Substitutions in a minibinder against Protein yippee-like

The target was Protein yippee-like: MGLSYNIYLNSSKIYGCKNCKTHLSNHDDIISRNFRGQHGKAYLFDNVVNVTESEPNERNMTTGRHIVRDIHCRQCKETVGWKYDKAYEASEKYKEGKFILEGELLCTVS

The starting minibinder was: QNDEEREKRLAKLFLRRVGKYTENQILQILSKMKGGKRFVFIFKLAKENGFSIKEGGKIMDYFQRLLQ

Folding the sequences together gives this model.
């Protein structure tokens, strides 16, 4: 078994952790760029890799009550966004199982 | 090609496949909605017309940009 647990993505455009460049997701996995996080723009992703998830936590958001997990870069431990576990409002359920990555915490990886 | 051009092309295809609404009619409908209701409306039409969730999201991003 190798010493690295990181998944290496292979696509035309990859986002990584701004701090350590660990791959986090493909540009093609963006569902929407029209979200806001704690640091400005955020992106809703269908899939994210190389993160750890916190315990679930209930939050009251402007769009209603949600259960979310903070997600951290597996390599450097920096918080990079959150995962939606549950949305209580029917109009928000499309987020369930999806991920937010904060734009200011991402970089493009070449 | 930049993301905005891809989103616009996809939205034009969406309007053609749906056929029921003009661009301005979609914008008027969406302007009366808040939050996730906009996504639900677009995702429903997108799914009915053969678009994936990722494509539906890009279509919504196009219309949201025009609503600003």
């Amino acid at each position: 078994m190798g010493l690295s647990y990181n998944i290496y993505l292979n696509s035309s455009k990859i986002y990584g952790c701004k701090n350590c460049k660990t791959h986090l997701s493909n540009h093609d996995d963006i569902i929407s760029r029209n979200f806001r996080g704690q640091h400005g723009k955020a992106y809703l992703f269908d899939n994210v890799v190389n993160v750890t998830e916190s315990e679930p936590n209930e939050r009251n958001m402007t769009t209603g009550r949600h259960i979310v997990r903070d997600i951290h870069c597996r390599q450097c431990k920096e918080t990079v966004g959150w995962k939606y576990d549950k949305a209580y409002e029917a109009s928000e359920k499309y987020k369930e199982g999806k991920f937010i990555l904060e734009g200011e915490l991402l970089c493009t990886v070449s | 090609q930049n993301d905005e051009e891809r989103e616009k092309r996809l939205a034009k295809l969406f309007l053609r496949r749906v056929g029921k609404y003009t661009e301005n009619q979609i914008l008027q409908i969406l302007s009366k909605m808040k939050g996730g209701k906009r996504f639900v409306f677009i995702f429903k039409l997108a799914k009915e017309n053969g678009f994936s969730i990722k494509e539906g999201g890009k279509i919504m991003d196009y219309f949201q940009r025009l609503l600003q």

All structures and changes in binding described here were predicted by computation, not measured.

The first variant carried Ile53Met, in helix 4 of the binder, where isoleucine only grazed the target's Ile31 and Lys98. It seemed from the prediction that this variant bound more strongly than the starting design. Methionine packed against both residues and also against target Tyr94, probably because its longer, unbranched chain could reach a surface that isoleucine could not. This became the parent sequence, the base for further substitutions.

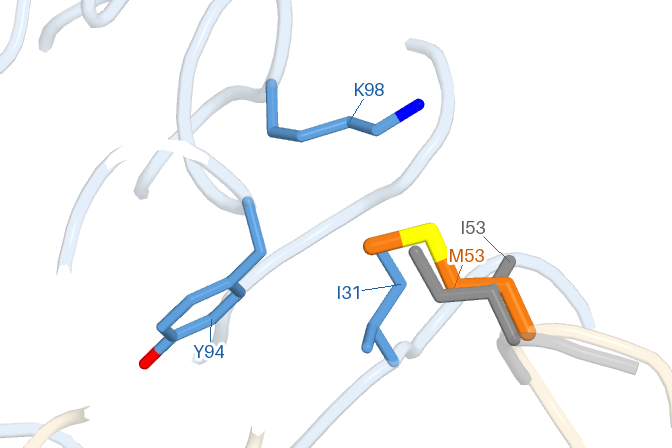
Ile53Met is shown with the old side chain in gray, the new one in orange, and target Ile31, Tyr94 and Lys98 in blue. Only one of the repeated predictions is pictured each time, with dashes for its possible hydrogen bonds; the text follows the consensus of the predictions, so the two can differ.

Glu7Lys changed a helix 1 glutamate that formed a salt bridge with target Arg33. The predicted effect on binding was strongly negative, and the binder could no longer be placed on the target with confidence. The likely reason was that reversing the charge turned an attraction to the arginine into a repulsion.

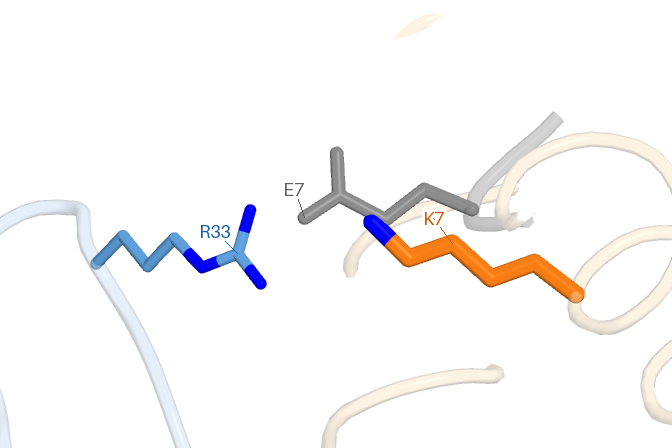
Glu7Lys is shown beside target Arg33.

Phe39Tyr/Met53Leu altered the helix 3 phenylalanine that lay against target Ser32, Phe35 and Tyr94, along with the methionine on target Ile31, Tyr94 and Lys98. Given these substitutions, the variant was expected to roughly equal the parent sequence in binding, and it was not kept. Tyrosine preserved the ring's packing and added a hydrogen bond to Ser32, while leucine reached only Ile31. A gain at one position may have offset a loss at the other.

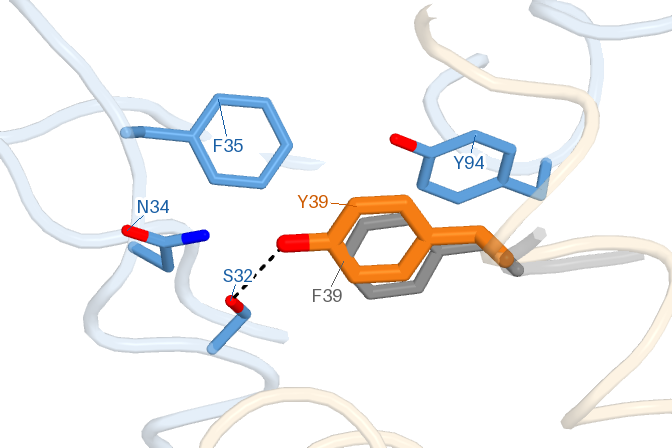
Phe39Tyr is shown with target Ser32, Asn34, Phe35 and Tyr94.

Gly57Val/Arg65Tyr involved helix 4, where the glycine brushed target Ile31 and the arginine sat near the similarly charged target Arg33. The computed call was that binding was far down, with no reliable bound arrangement. Removing a repulsion would ordinarily help, so valine may have been too large for the space over the glycine, although the tyrosine could also have been responsible.

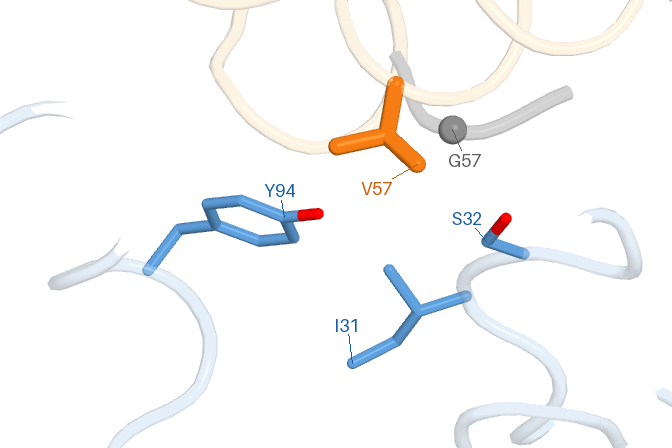
Gly57Val is shown with target Ile31, Ser32 and Tyr94.

Glu4Lys replaced a helix 1 glutamate in marginal contact with target Arg33. The binder with this substitution was predicted to bind less avidly than the parent sequence. Lysine found no lasting partner, and a new salt bridge from binder Asp3 to Arg33 did not make up the difference. As at position 7, a positive charge appeared unwelcome near that arginine.

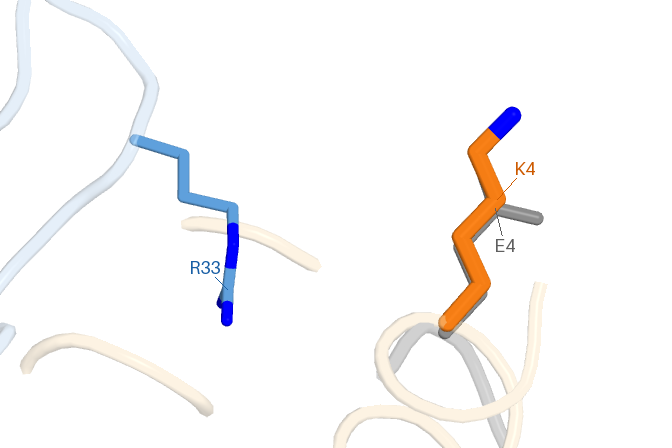
Glu4Lys is shown beside target Arg33.

Asp61Tyr changed a helix 4 aspartate that rested on target Ser32 and hydrogen bonded to Ser32, Asn34 and the backbone of Arg33. For this variant, the modelled interface bound far worse, and no dependable complex emerged. A small carboxylate can accept hydrogen bonds from closely spaced donors, a role that a bulky phenol ring presumably could not fill.

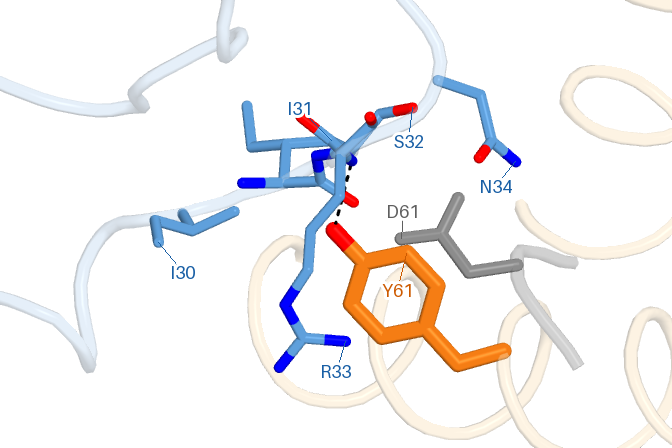
Asp61Tyr is shown along the target stretch from Ile30 to Asn34.

In Asp3Gln/Gln64Thr, the helix 1 aspartate had hydrogen bonded to target His27 and leaned on target Arg33, and the helix 4 glutamine had lain against target Asn34. The prediction suggested that this variant bound much less strongly than the parent sequence. Gln3 still met Arg33 and Thr64 still met Asn34, but the bond to His27 was gone. Losing that bond and a negative charge near Arg33 may have mattered, as may threonine's poor fit in helices.

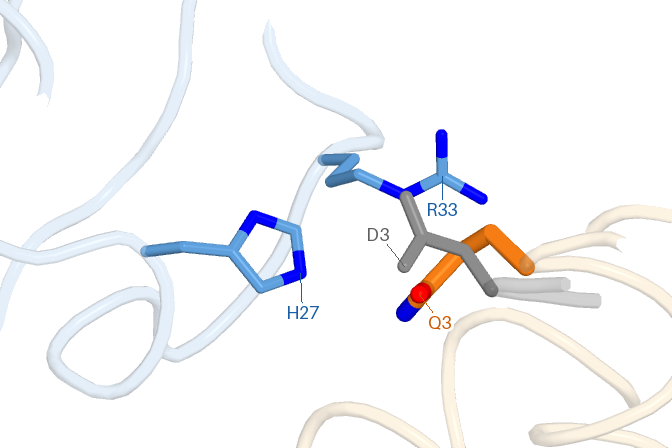
Asp3Gln is shown with target His27 and Arg33.

Asp3Glu/Lys37Ser lengthened the same aspartate beside target His27 and Arg33, and shortened a helix 3 lysine that skimmed target Ser91. The effect on computed binding was negative. Glu3 kept the hydrogen bond to His27 and packed against both His27 and Arg33, while Ser37 stayed in faint contact with Ser91. The contacts did not explain the decline.

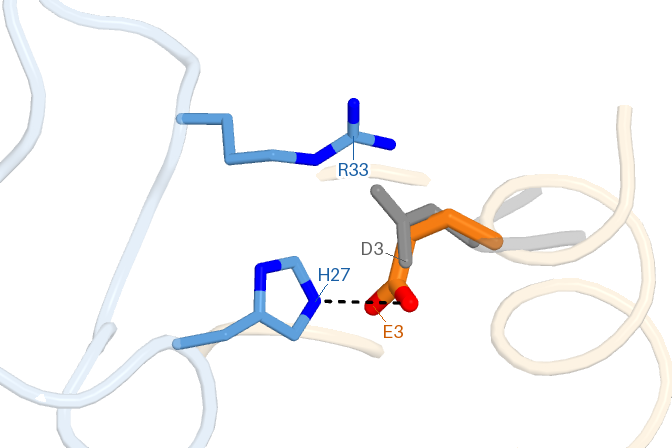
Asp3Glu is shown with target His27 and Arg33.

Lys58Leu/Asp61Arg replaced a helix 4 lysine that lightly touched target Ile30 and Ile31, together with the aspartate bonded to the target loop from Ser32 to Asn34. With this pair, the variant was expected to fall far short of the parent sequence in binding. Its position on the target was uncertain. Arginine was the likelier cause, since it would put a long, positive side chain next to target Arg33 in place of a compact hydrogen bond acceptor.

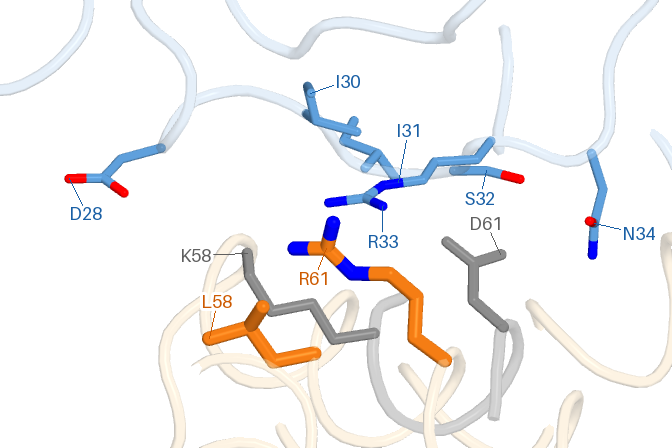
Lys58Leu/Asp61Arg is shown with target Asp28 and Ile30 through Asn34.

Gly35Glu/Met53Leu changed a loop glycine at the edge of target Glu92 and the methionine spanning target Ile31, Tyr94 and Lys98. Here the prediction was that binding went sharply down. Glu35 made only glancing contact with target Asn34 and Thr63, and leucine again held only Ile31. Leucine had been tolerated alongside Phe39Tyr, which cast suspicion on Gly35Glu. The loop may have needed glycine's flexibility, or an acid may have been repelled by Glu92.

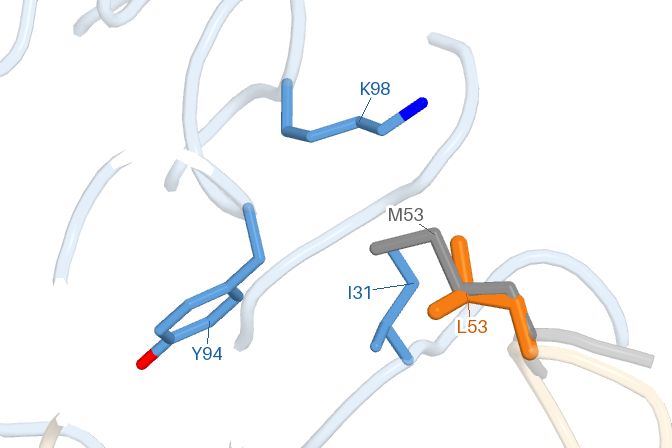
Met53Leu is shown with target Ile31, Tyr94 and Lys98.

Lys54Ala/Gln64Tyr took in a helix 4 lysine that formed a salt bridge with target Asp29 and a hydrogen bond to the backbone of target Asp28, plus the glutamine on target Asn34. This binder was computed to bind far less avidly than the parent sequence, and it had no convincing placement. Alanine could make neither of the lysine's polar interactions, a plausible cause, though the bulk of tyrosine may have contributed.

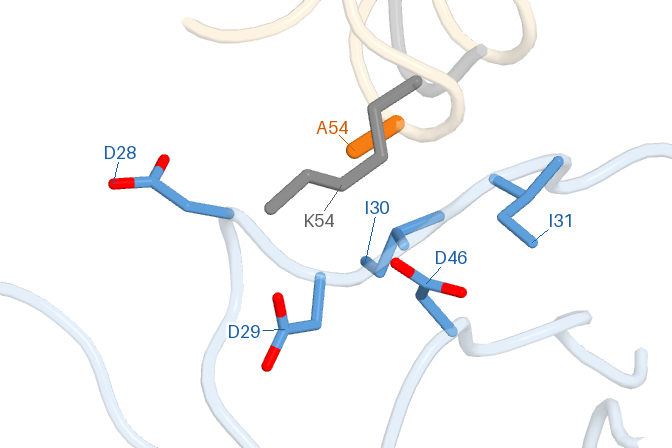
Lys54Ala is shown with target Asp28, Asp29, Ile30, Ile31 and Asp46.

Glu4Asp/Met53Glu shortened the acid that grazed target Arg33 and put a charge in place of the methionine on target Ile31, Tyr94 and Lys98. For this variant, the interface was predicted to bind better. Asp4 formed a salt bridge with Arg33, Glu53 traded the methionine's packing for a salt bridge with Lys98, and binder Lys54 gained one with target Asp46. Better charge pairing probably lay behind the improvement, though neither substitution was tested alone. Both entered the parent sequence.

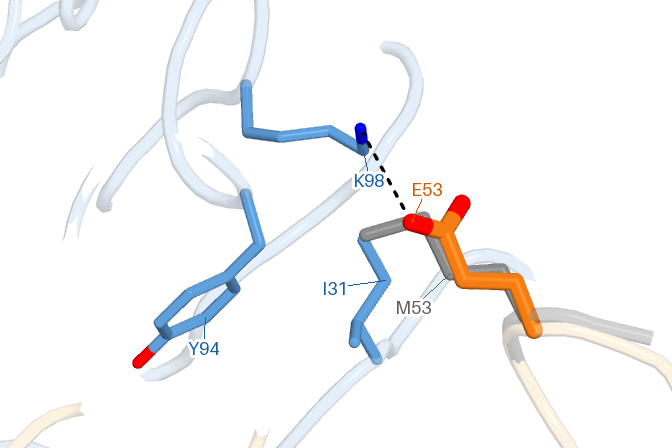
Met53Glu is shown with target Ile31, Tyr94 and Lys98.

Lys54Gln/Asp61His changed the lysine that now engaged target Asp28, Asp29 and Asp46, and the aspartate bonded to target Ser32, Arg33 and Asn34. It appeared from the modelling that the variant bound far less strongly than the parent sequence, with no trustworthy bound structure. Both new residues could form hydrogen bonds, so polarity alone was apparently no replacement for the original charges and shapes.

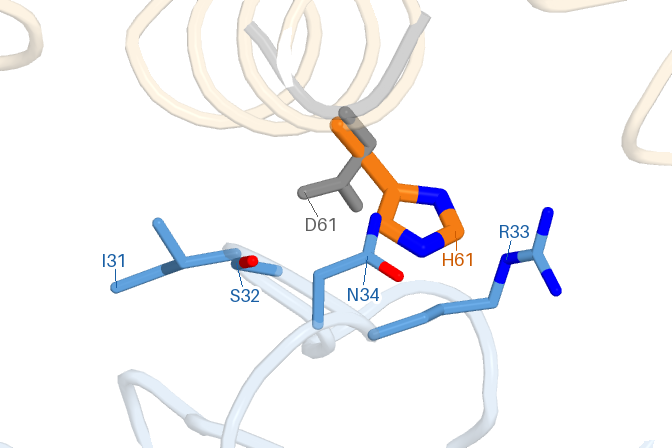
Asp61His is shown laid onto the earlier design's pose, with target Ile31, Ser32, Arg33 and Asn34.

Glu7Gln/Phe39Glu altered the glutamate paired with target Arg33 and the ring seated on target Ser32, Phe35 and Tyr94. The expected effect on binding was heavily negative, and the complex was too uncertain for new contacts to be read. Glutamine could not keep the salt bridge, and glutamate would bring a charge onto a largely aromatic patch. Either might have been enough.

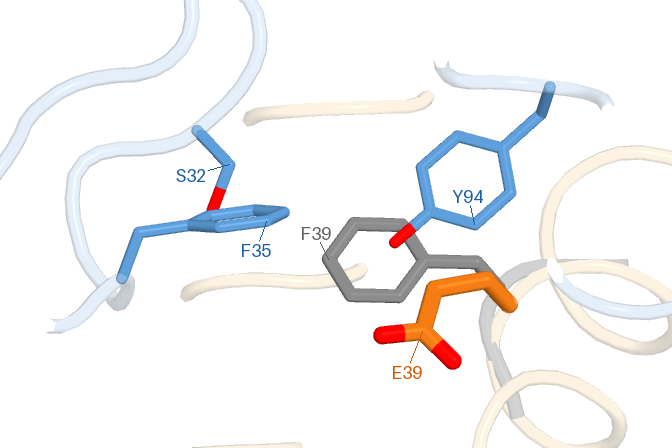
Phe39Glu is shown laid onto the earlier design's pose, with target Ser32, Phe35 and Tyr94.

Lys54His/Asp61Glu again replaced the lysine bridging target Asp29 and Asp46, and added a methylene to the acid on target Ser32 through Asn34. Given these substitutions, predicted binding fell well below that of the parent sequence, and no clear docking was found. Histidine is shorter than lysine and mostly uncharged, so it probably could not maintain the bridges. Glutamate kept its charge but may have overshot the loop's donors.

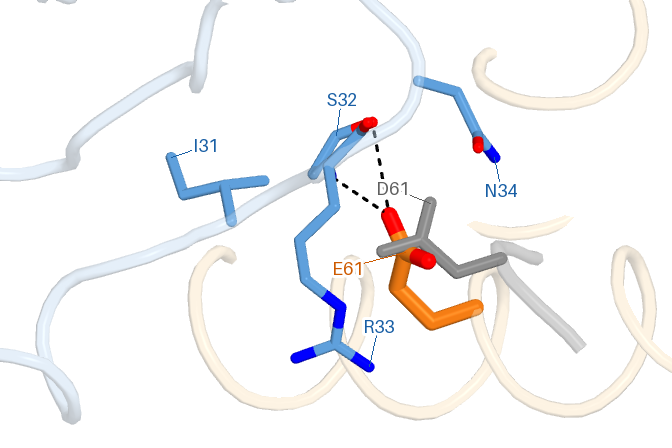
Asp61Glu is shown with target Ile31, Ser32, Arg33 and Asn34.

Lys54Val changed only that lysine, with its salt bridges to target Asp29 and Asp46 and its hydrogen bond to the backbone of target Asp28. The modelled call was that binding was steeply down. Valine still packed against Asp29 and Asp46 but made none of those polar bonds. Binder Lys58 gained hydrogen bonds to the backbone of target Ile30 and Ile31, while binder Phe39 and Asp61 lost packing against target Phe35 and Asn34, respectively. Binder Glu53 also ended up near the like charge of Asp46. The lysine's positive charge thus seemed important in this acidic neighbourhood.

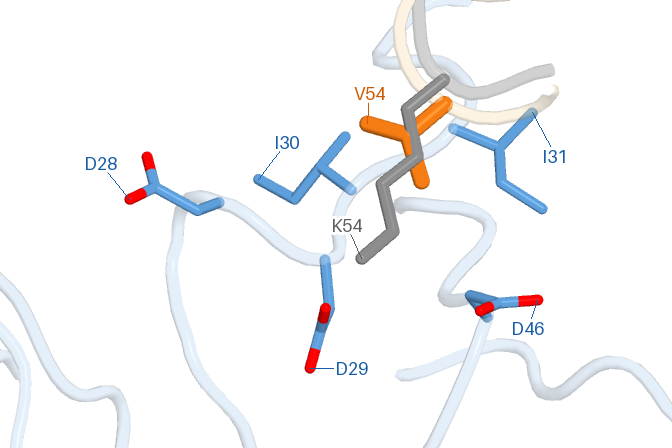
Lys54Val is shown with target Asp28, Asp29, Ile30, Ile31 and Asp46.

Phe39Tyr/Gln64Ala added a hydroxyl to the ring on target Ser32, Phe35 and Tyr94, and trimmed the glutamine on target Asn34. This binder was expected to bind more avidly than the parent sequence. Tyrosine kept the packing and again hydrogen bonded to Ser32, and alanine still touched Asn34. Binder Asp61 now bonded to the backbone of Asn34 instead of its side chain, and its packing moved from Asn34 to target Arg33. The added hydrogen bond, alanine's preference for helices and this rearrangement could each have helped. Both substitutions were carried forward.

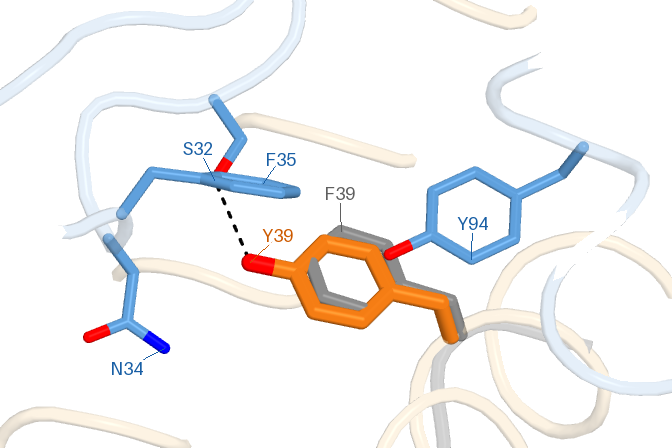
Phe39Tyr is shown among target Ser32, Asn34, Phe35 and Tyr94.

Gly35Tyr/Phe43Val changed the loop glycine that brushed target Glu92 and a helix 3 phenylalanine resting against target Tyr94. For this variant, the computed interface bound far worse than that of the parent sequence, and the binder had no well-defined position. Valine probably could not reach Tyr94, and replacing the glycine may again have disturbed the loop, but the two effects could not be separated.

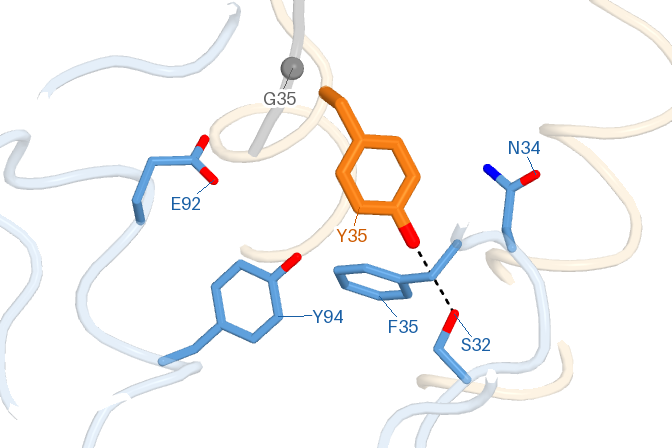
Gly35Tyr is shown with target Ser32, Asn34, Phe35, Glu92 and Tyr94.

The best design overall carried Glu4Asp/Phe39Tyr/Ile53Glu/Gln64Ala relative to the start. It was predicted to bind far better than the starting minibinder, through a confidently modelled interface.

Its sequence was: QNDDEREKRLAKLFLRRVGKYTENQILQILSKMKGGKRYVFIFKLAKENGFSEKEGGKIMDYFARLLQ

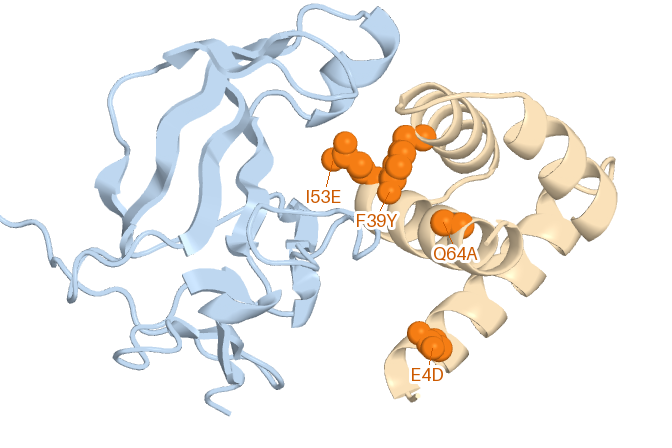
The whole final complex is shown with the target in pale blue, the binder in pale orange, and the side chains that differ from the start as orange spheres.

Taken together, the predictions favored a binder that matched the target's charges site by site. That meant acids at binder positions 4 and 7 for target Arg33, and lysine at 54 for target Asp29 and Asp46. Position 53 did best with a side chain that reached target Lys98, either methionine or, in the best design, glutamate. Aspartate was favored at 61, for the target loop from Ser32 to Asn34, and at 3, for target His27. Aromatic rings at 39 and 43 covered target Tyr94, with tyrosine at 39 also bonding to target Ser32, and alanine was enough at 64.

The predictions argued against positive charge at binder positions 4 and 7, an uncharged residue at 54, and bulk at 61. They also disfavored replacing Gly35 or Gly57 of the binder and removing either aromatic ring, although that evidence came only from paired substitutions.